Interviewer: How does a small helical protein grip a surface where exposed hydrocarbon lies among charged side chains? That is the problem posed by this site on an ArsR/SmtB family transcription factor from Brucella pituitosa.

The target sequence is: MARSDLPSGKSLETKSFLTKQQAHSIAEFLRILSNANRLKMICALMHREMCKEELAKTVGLSQSAVFQHLIVLIAGRLLHRRKISATTYYQLCPQAVADIQTVQKLLEQARAINLFSPR

The starting minibinder, of 79 residues, is: SEEERRRILAYKLGRATGIIEKELGLSDEEMDEVEDRLHDKMQESAEAVWEEVIKIVKEKDGNNPKAIELLKKVFKELQ

This is the structural model for those sequences.
Amino acid sequence: MARSDLPSGKSLETKSFLTKQQAHSIAEFLRILSNANRLKMICALMHREMCKEELAKTVGLSQSAVFQHLIVLIAGRLLHRRKISATTYYQLCPQAVADIQTVQKLLEQARAINLFSPR
Amino acid sequence: SEEERRRILAYKLGRATGIIEKELGLSDEEMDEVEDRLHDKMQESAEAVWEEVIKIVKEKDGNNPKAIELLKKVFKELQ
């Protein structure tokens, strides 16, 4: 039986266990999100596809710094590249949009009940 | 895992492109080409990325006797 994380009579197992593959994938997703500038870029990309220059202006980074974050996001399968003429545009994958919206909703709920407030 | 190695390579490639931009003094437009080429090679392998870096340095500064020092800096970053 898995260890209960609840101290009282509400000893609920949220789920039996994650597979090793599932735990790795979730951890990698969270690692990708754990950067403020990548979060800003993701927020901008939630509205529309953007090229590197547009992202740089929007989030206040150099184009080089934006590229460094873009290739991390692509390697994590959060973005697709699409080249139109000489310009490359970046768009969030549909699954990434859904996952990010879930994270946003969790954070809103946590703030509403003051769960993650350090004060 | 191979996926984890690819993500680590992506991080290292980002830093390596910064070194290339700085040492060669490339414009944003020149860097767009470099970035596209290196990203495409990243999908293949780390060895393919390194081979492409060599090609880029040769194309942009191939007669410069300091090209070897640049390649050493980039190679160290990609390790």

Designer: Every structure and binding effect here is predicted by computation, not measured. The binder's first two helices cover the target's nonpolar F67, I71 and I74, while its acidic groups meet the target's K52, R81 and K83.

Interviewer: The first round makes the mutation A10->R in binder helix 1. What happens?

Designer: It is predicted to destabilize the complex severely. Alanine rests against the target's I71, whereas arginine leaves no reliable bound arrangement. A long, charged chain probably cannot fit that nonpolar spot.

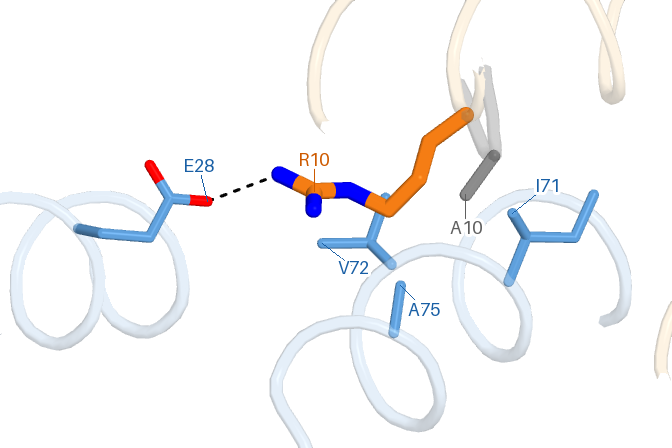
A10->R near target E28, I71, V72 and A75, with the old side chain gray, the new one orange and target residues blue. Each close-up shows one of several predicted models, with close polar atoms joined by dashes; some don't hold up in repeat predictions, and the text doesn't count them.

Interviewer: And G14->H, one turn along?

Designer: Expected affinity drops sharply. The glycine backbone hydrogen-bonds to the target's Q68, and with histidine the binder's placement becomes uncertain. The helices may approach too closely for a ring.

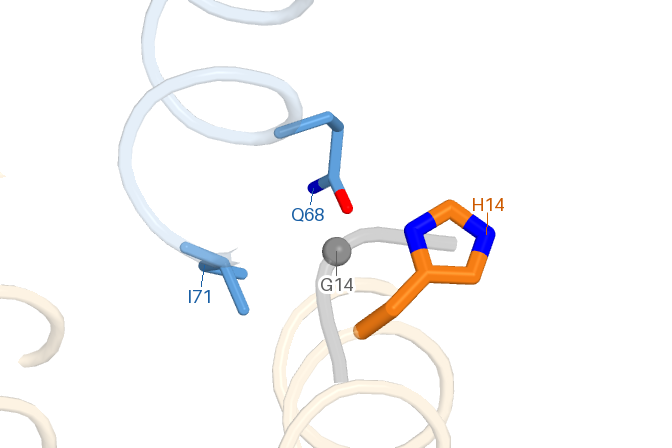
G14->H beside target Q68 and I71.

Interviewer: What about E35->P with D40->E, in helix 2?

Designer: Together they are predicted to destabilize the complex greatly. E35 pairs with the target's K52 and lies against F67, while D40 pairs with R81. No dependable binding geometry remains. Proline removes a charge and tends to break helices, but its share is not isolated.

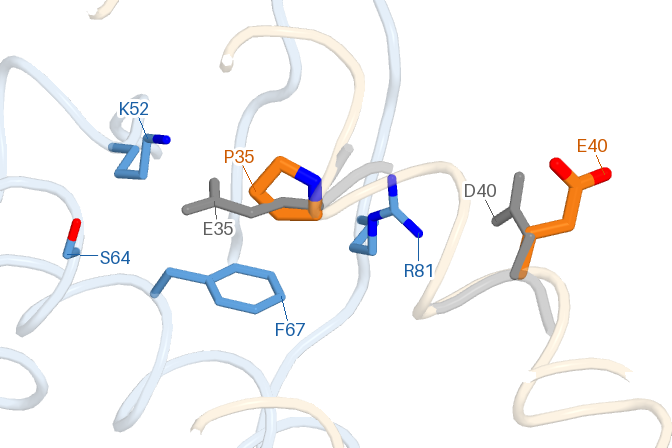
E35->P and D40->E laid onto the earlier design's pose, with target K52, S64, F67 and R81.

Interviewer: How does E35->V fare with W50->L?

Designer: A large reduction in affinity is expected, and the binding mode is unresolved. Valine cannot form the salt bridge to K52. W50, in binder helix 3, has no lasting target contact, though replacing it could disturb the fold.

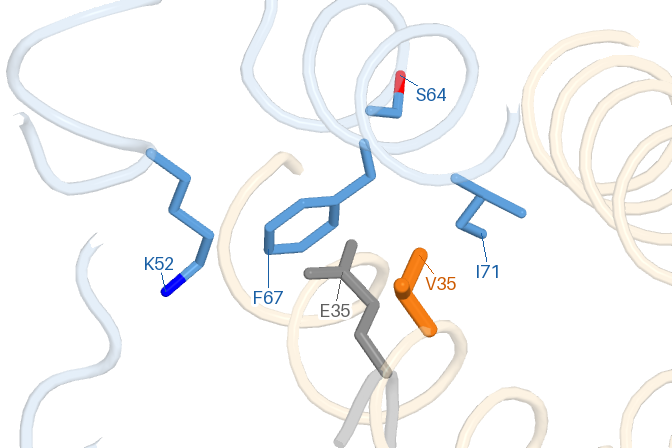
E35->V among target K52, S64, F67 and I71.

Interviewer: And E35->A alone?

Designer: That is predicted to destabilize the complex, with no trustworthy placement. This isolates the binder's glutamate and suggests that its charge beside K52, its reach across F67, or both, matter.

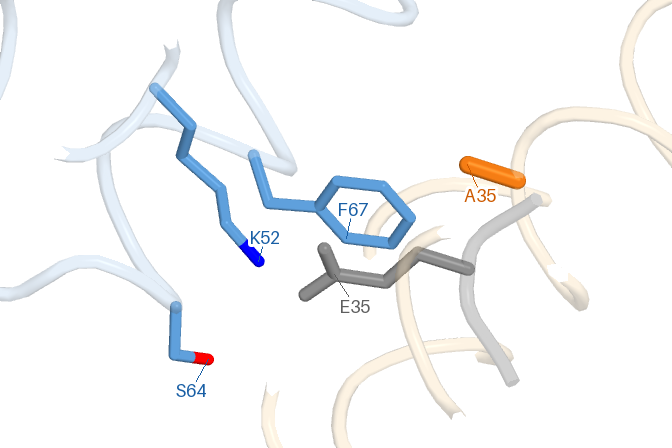
E35->A with target K52, S64 and F67.

Interviewer: What does D32->W do, in the same helix?

Designer: It is expected to reduce affinity. D32 also pairs with the target's K52, and tryptophan replaces that charge with bulk. Either could be responsible, since the new arrangement is uncertain.

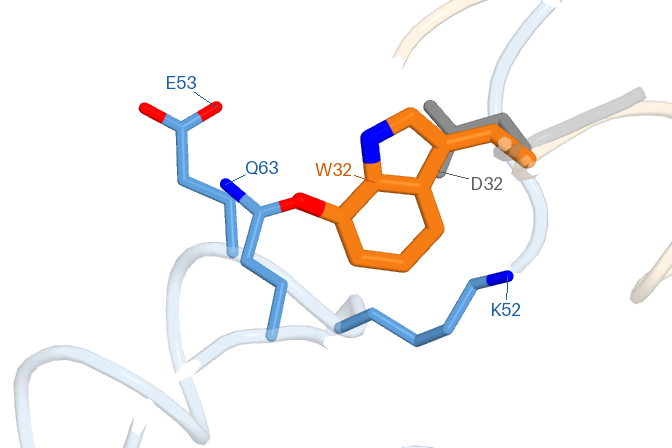
D32->W near target K52, E53 and Q63.

Interviewer: Back in helix 1, what comes of G18->A?

Designer: The mutation is predicted to stabilize the complex and joins the best design so far. Glycine has no steady contact, while alanine grazes the target's S64 and Q68. Binder S1 and E3 settle against target H24 and S25, as the E3–R77 salt bridge and G14–Q68 hydrogen bond disappear. Alanine favors helices, so it may help by steadying this one.

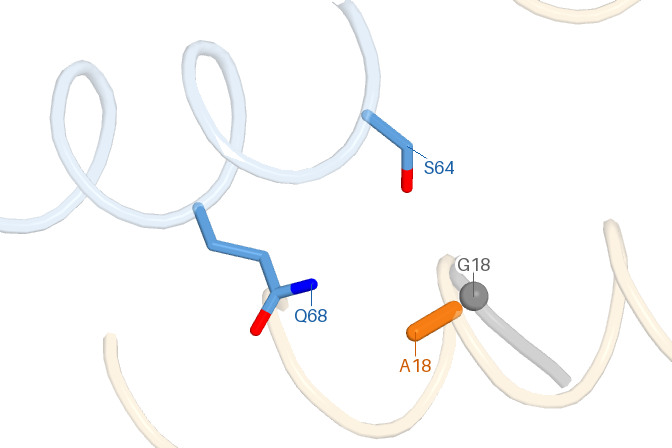
G18->A facing target S64 and Q68.

Interviewer: Next come E3->L and E4->D, near the binder's amino terminus.

Designer: Predicted affinity is reduced, so neither stays. E3 hydrogen-bonds to the target's S25, whereas leucine only brushes A75. Shortening E4 takes its charge away from the target's similarly charged E28, but leaves no steady contact, and binder S1 lets go of H24. Lost polar contacts may outweigh any relief from repulsion.

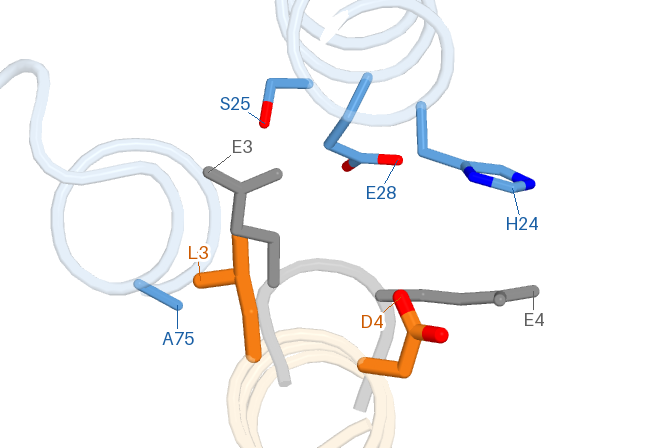
E3->L and E4->D with target H24, S25, E28 and A75.

Interviewer: What about H39->Y in helix 2, with W50->Y in helix 3?

Designer: This pair is expected to enhance affinity greatly, and both carry forward. Tyrosine keeps histidine's packing against the target's I74 and R81 but loses the hydrogen bond to R81. Binder L13 now also reaches F67. The larger ring may cover nonpolar surface better, though Y50, still without steady target contact, could contribute through the fold.

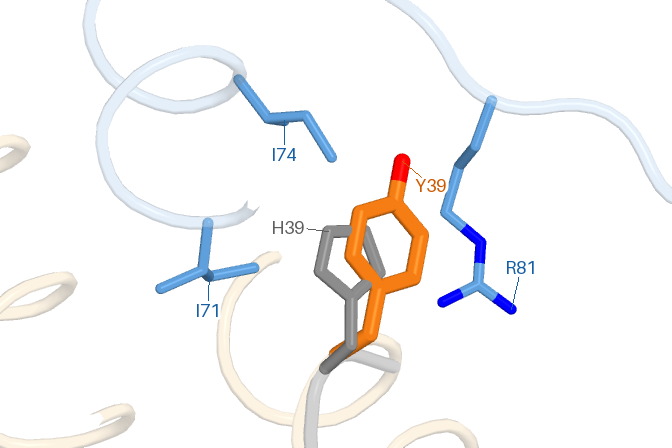
H39->Y beside target I71, I74 and R81.

Interviewer: How do E3->K and R6->Q compare with that design?

Designer: They are predicted to destabilize the complex strongly. E3 here hydrogen-bonds to the target's H24 and S25, but lysine merely skims S25. R6 bonds to the A75 backbone and lies along R77 despite their like charges, while glutamine only grazes A75. Although Y39 gains contact with I71, helix 1 seems less well anchored.

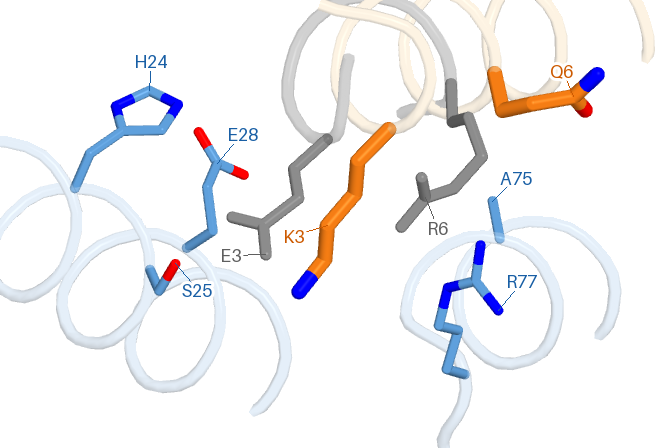
E3->K and R6->Q with target H24, S25, E28, A75 and R77.

Interviewer: And T17->W in helix 1, with M42->H in helix 2?

Designer: Affinity is expected to fall steeply. Tryptophan retains threonine's contact with the target's F67 and adds S64, but histidine gives up methionine's packing on I71. Binder D28 also leaves Q63, although E35 gains a hydrogen bond to the target's Y90. Crowding or lost nonpolar cover could explain the result.

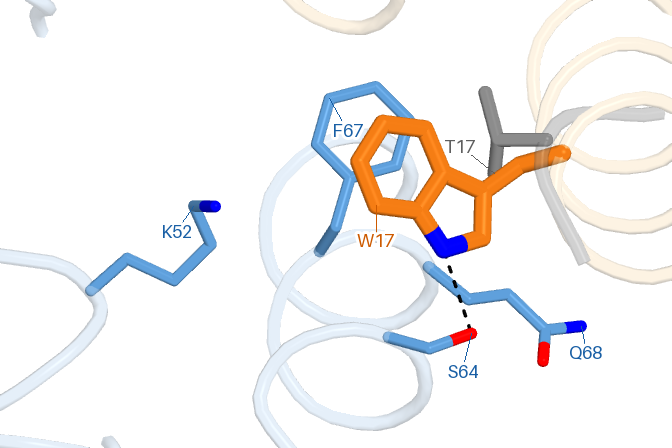
T17->W among target K52, S64, F67 and Q68.

Interviewer: What follows from L13->E with E35->Y?

Designer: The prediction is a heavily destabilized complex with no reliable geometry. L13 covers the target's F67 and I71, where a charge would probably be costly to bury. Tyrosine, meanwhile, cannot replace E35's ionic pairing with K52.

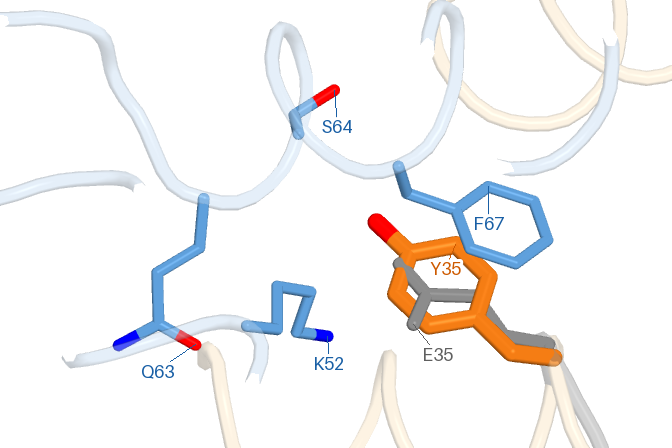
E35->Y laid onto the earlier design's pose, with target K52, Q63, S64 and F67.

Interviewer: And Y11->E, in helix 1?

Designer: It is expected to enhance affinity and enters the best design so far. Tyrosine and glutamate alike only brush the target's V72, and binder E4 gains packing against E28. These contacts do not really explain the improvement.

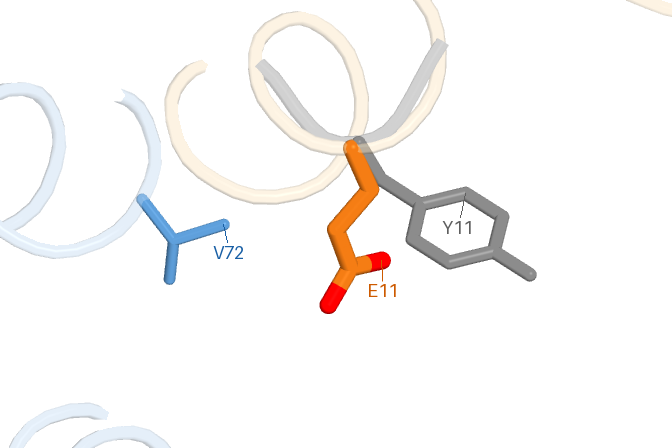
Y11->E near target V72.

Interviewer: What happens with G14->S and D32->E?

Designer: A large destabilization of the complex is predicted. Serine presses against the target's Q68, which glycine only grazes. Glutamate keeps the K52 salt bridge and adds a hydrogen bond to T88, yet binder E3 and E4 lose their packing on E28. As with histidine earlier, a side chain at binder position 14 may displace the helix, though D32->E could share responsibility.

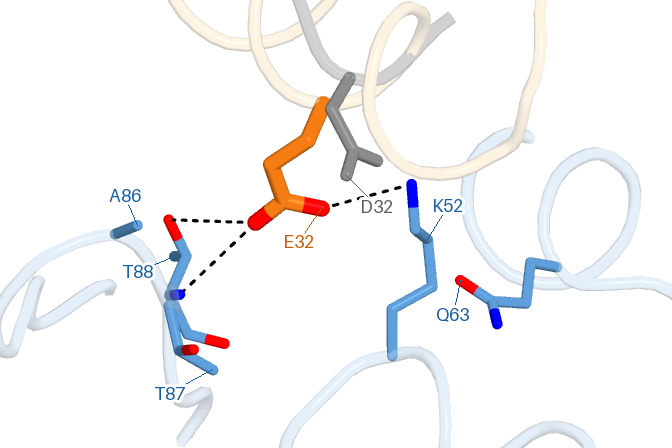
D32->E with target K52, Q63, A86, T87 and T88.

Interviewer: How about E3->H together with E35->H?

Designer: These are expected to reduce affinity substantially. H3 still touches the target's S25 but loses the hydrogen bond and the contact with E28. H35 stays against F67, with a hydrogen bond to K52 replacing the salt bridge. A mostly neutral ring is probably a weaker partner for lysine, consistent with the other replacements of E35.

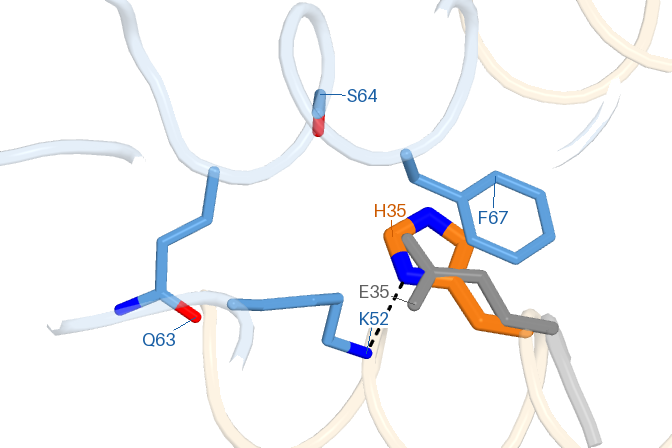
E35->H among target K52, Q63, S64 and F67.

Interviewer: And E3->G with D36->E?

Designer: Predicted affinity is essentially unchanged, and neither is kept. Glycine gives up the target's S25 and only skims E28. E36 pairs with R81 but no longer K83, while Y39 gains contact with I71. Either the lost contacts matter little or the changes offset each other.

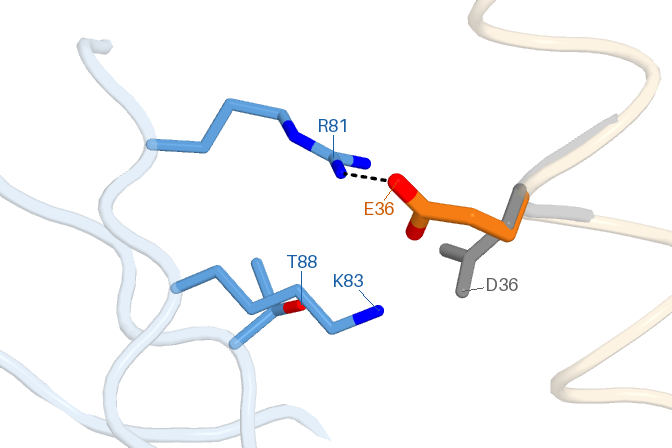
D36->E with target R81, K83 and T88.

Interviewer: Which design is best overall?

Designer: The one combining Y11->E, G18->A, H39->Y and W50->Y. It has a confidently modelled interface and is predicted to stabilize the complex greatly relative to the start.

Its sequence is: SEEERRRILAEKLGRATAIIEKELGLSDEEMDEVEDRLYDKMQESAEAVYEEVIKIVKEKDGNNPKAIELLKKVFKELQ

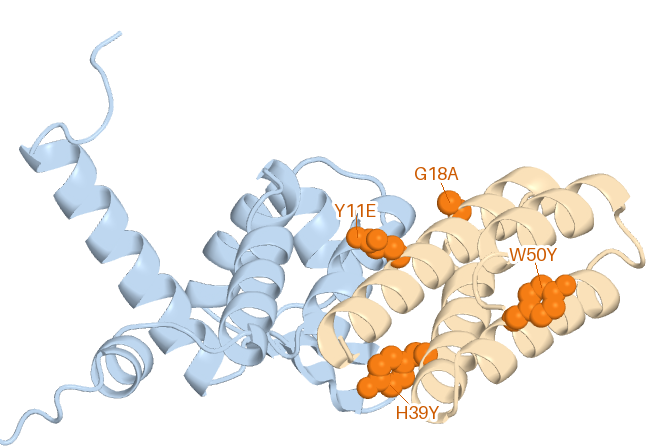
The whole final complex, with the target pale blue, the binder pale orange and side chains that differ from the start as orange spheres.

Interviewer: So what does this target want from a binder?

Designer: The predictions favor nonpolar cover over the target's F67, I71 and V72, supplied by binder A10, L13, T17 and M42, with Y39 against I74 and R81. That tyrosine's benefit is seen only alongside Y50. Where helix 1 runs close, they favor small residues: alanine at binder positions 10 and 18, and glycine at 14.

Around that patch, they favor acids at binder positions 32 and 35 for the target's K52, and at 36 for R81. Binder R6 holds the target's A75 backbone and R7 pairs with E28, while E3 looks less essential. Glutamate is preferred to tyrosine at binder position 11, for unclear reasons.

The predictions argue against bulk at the close approaches, charge over the nonpolar patch, and removing the acids that face K52.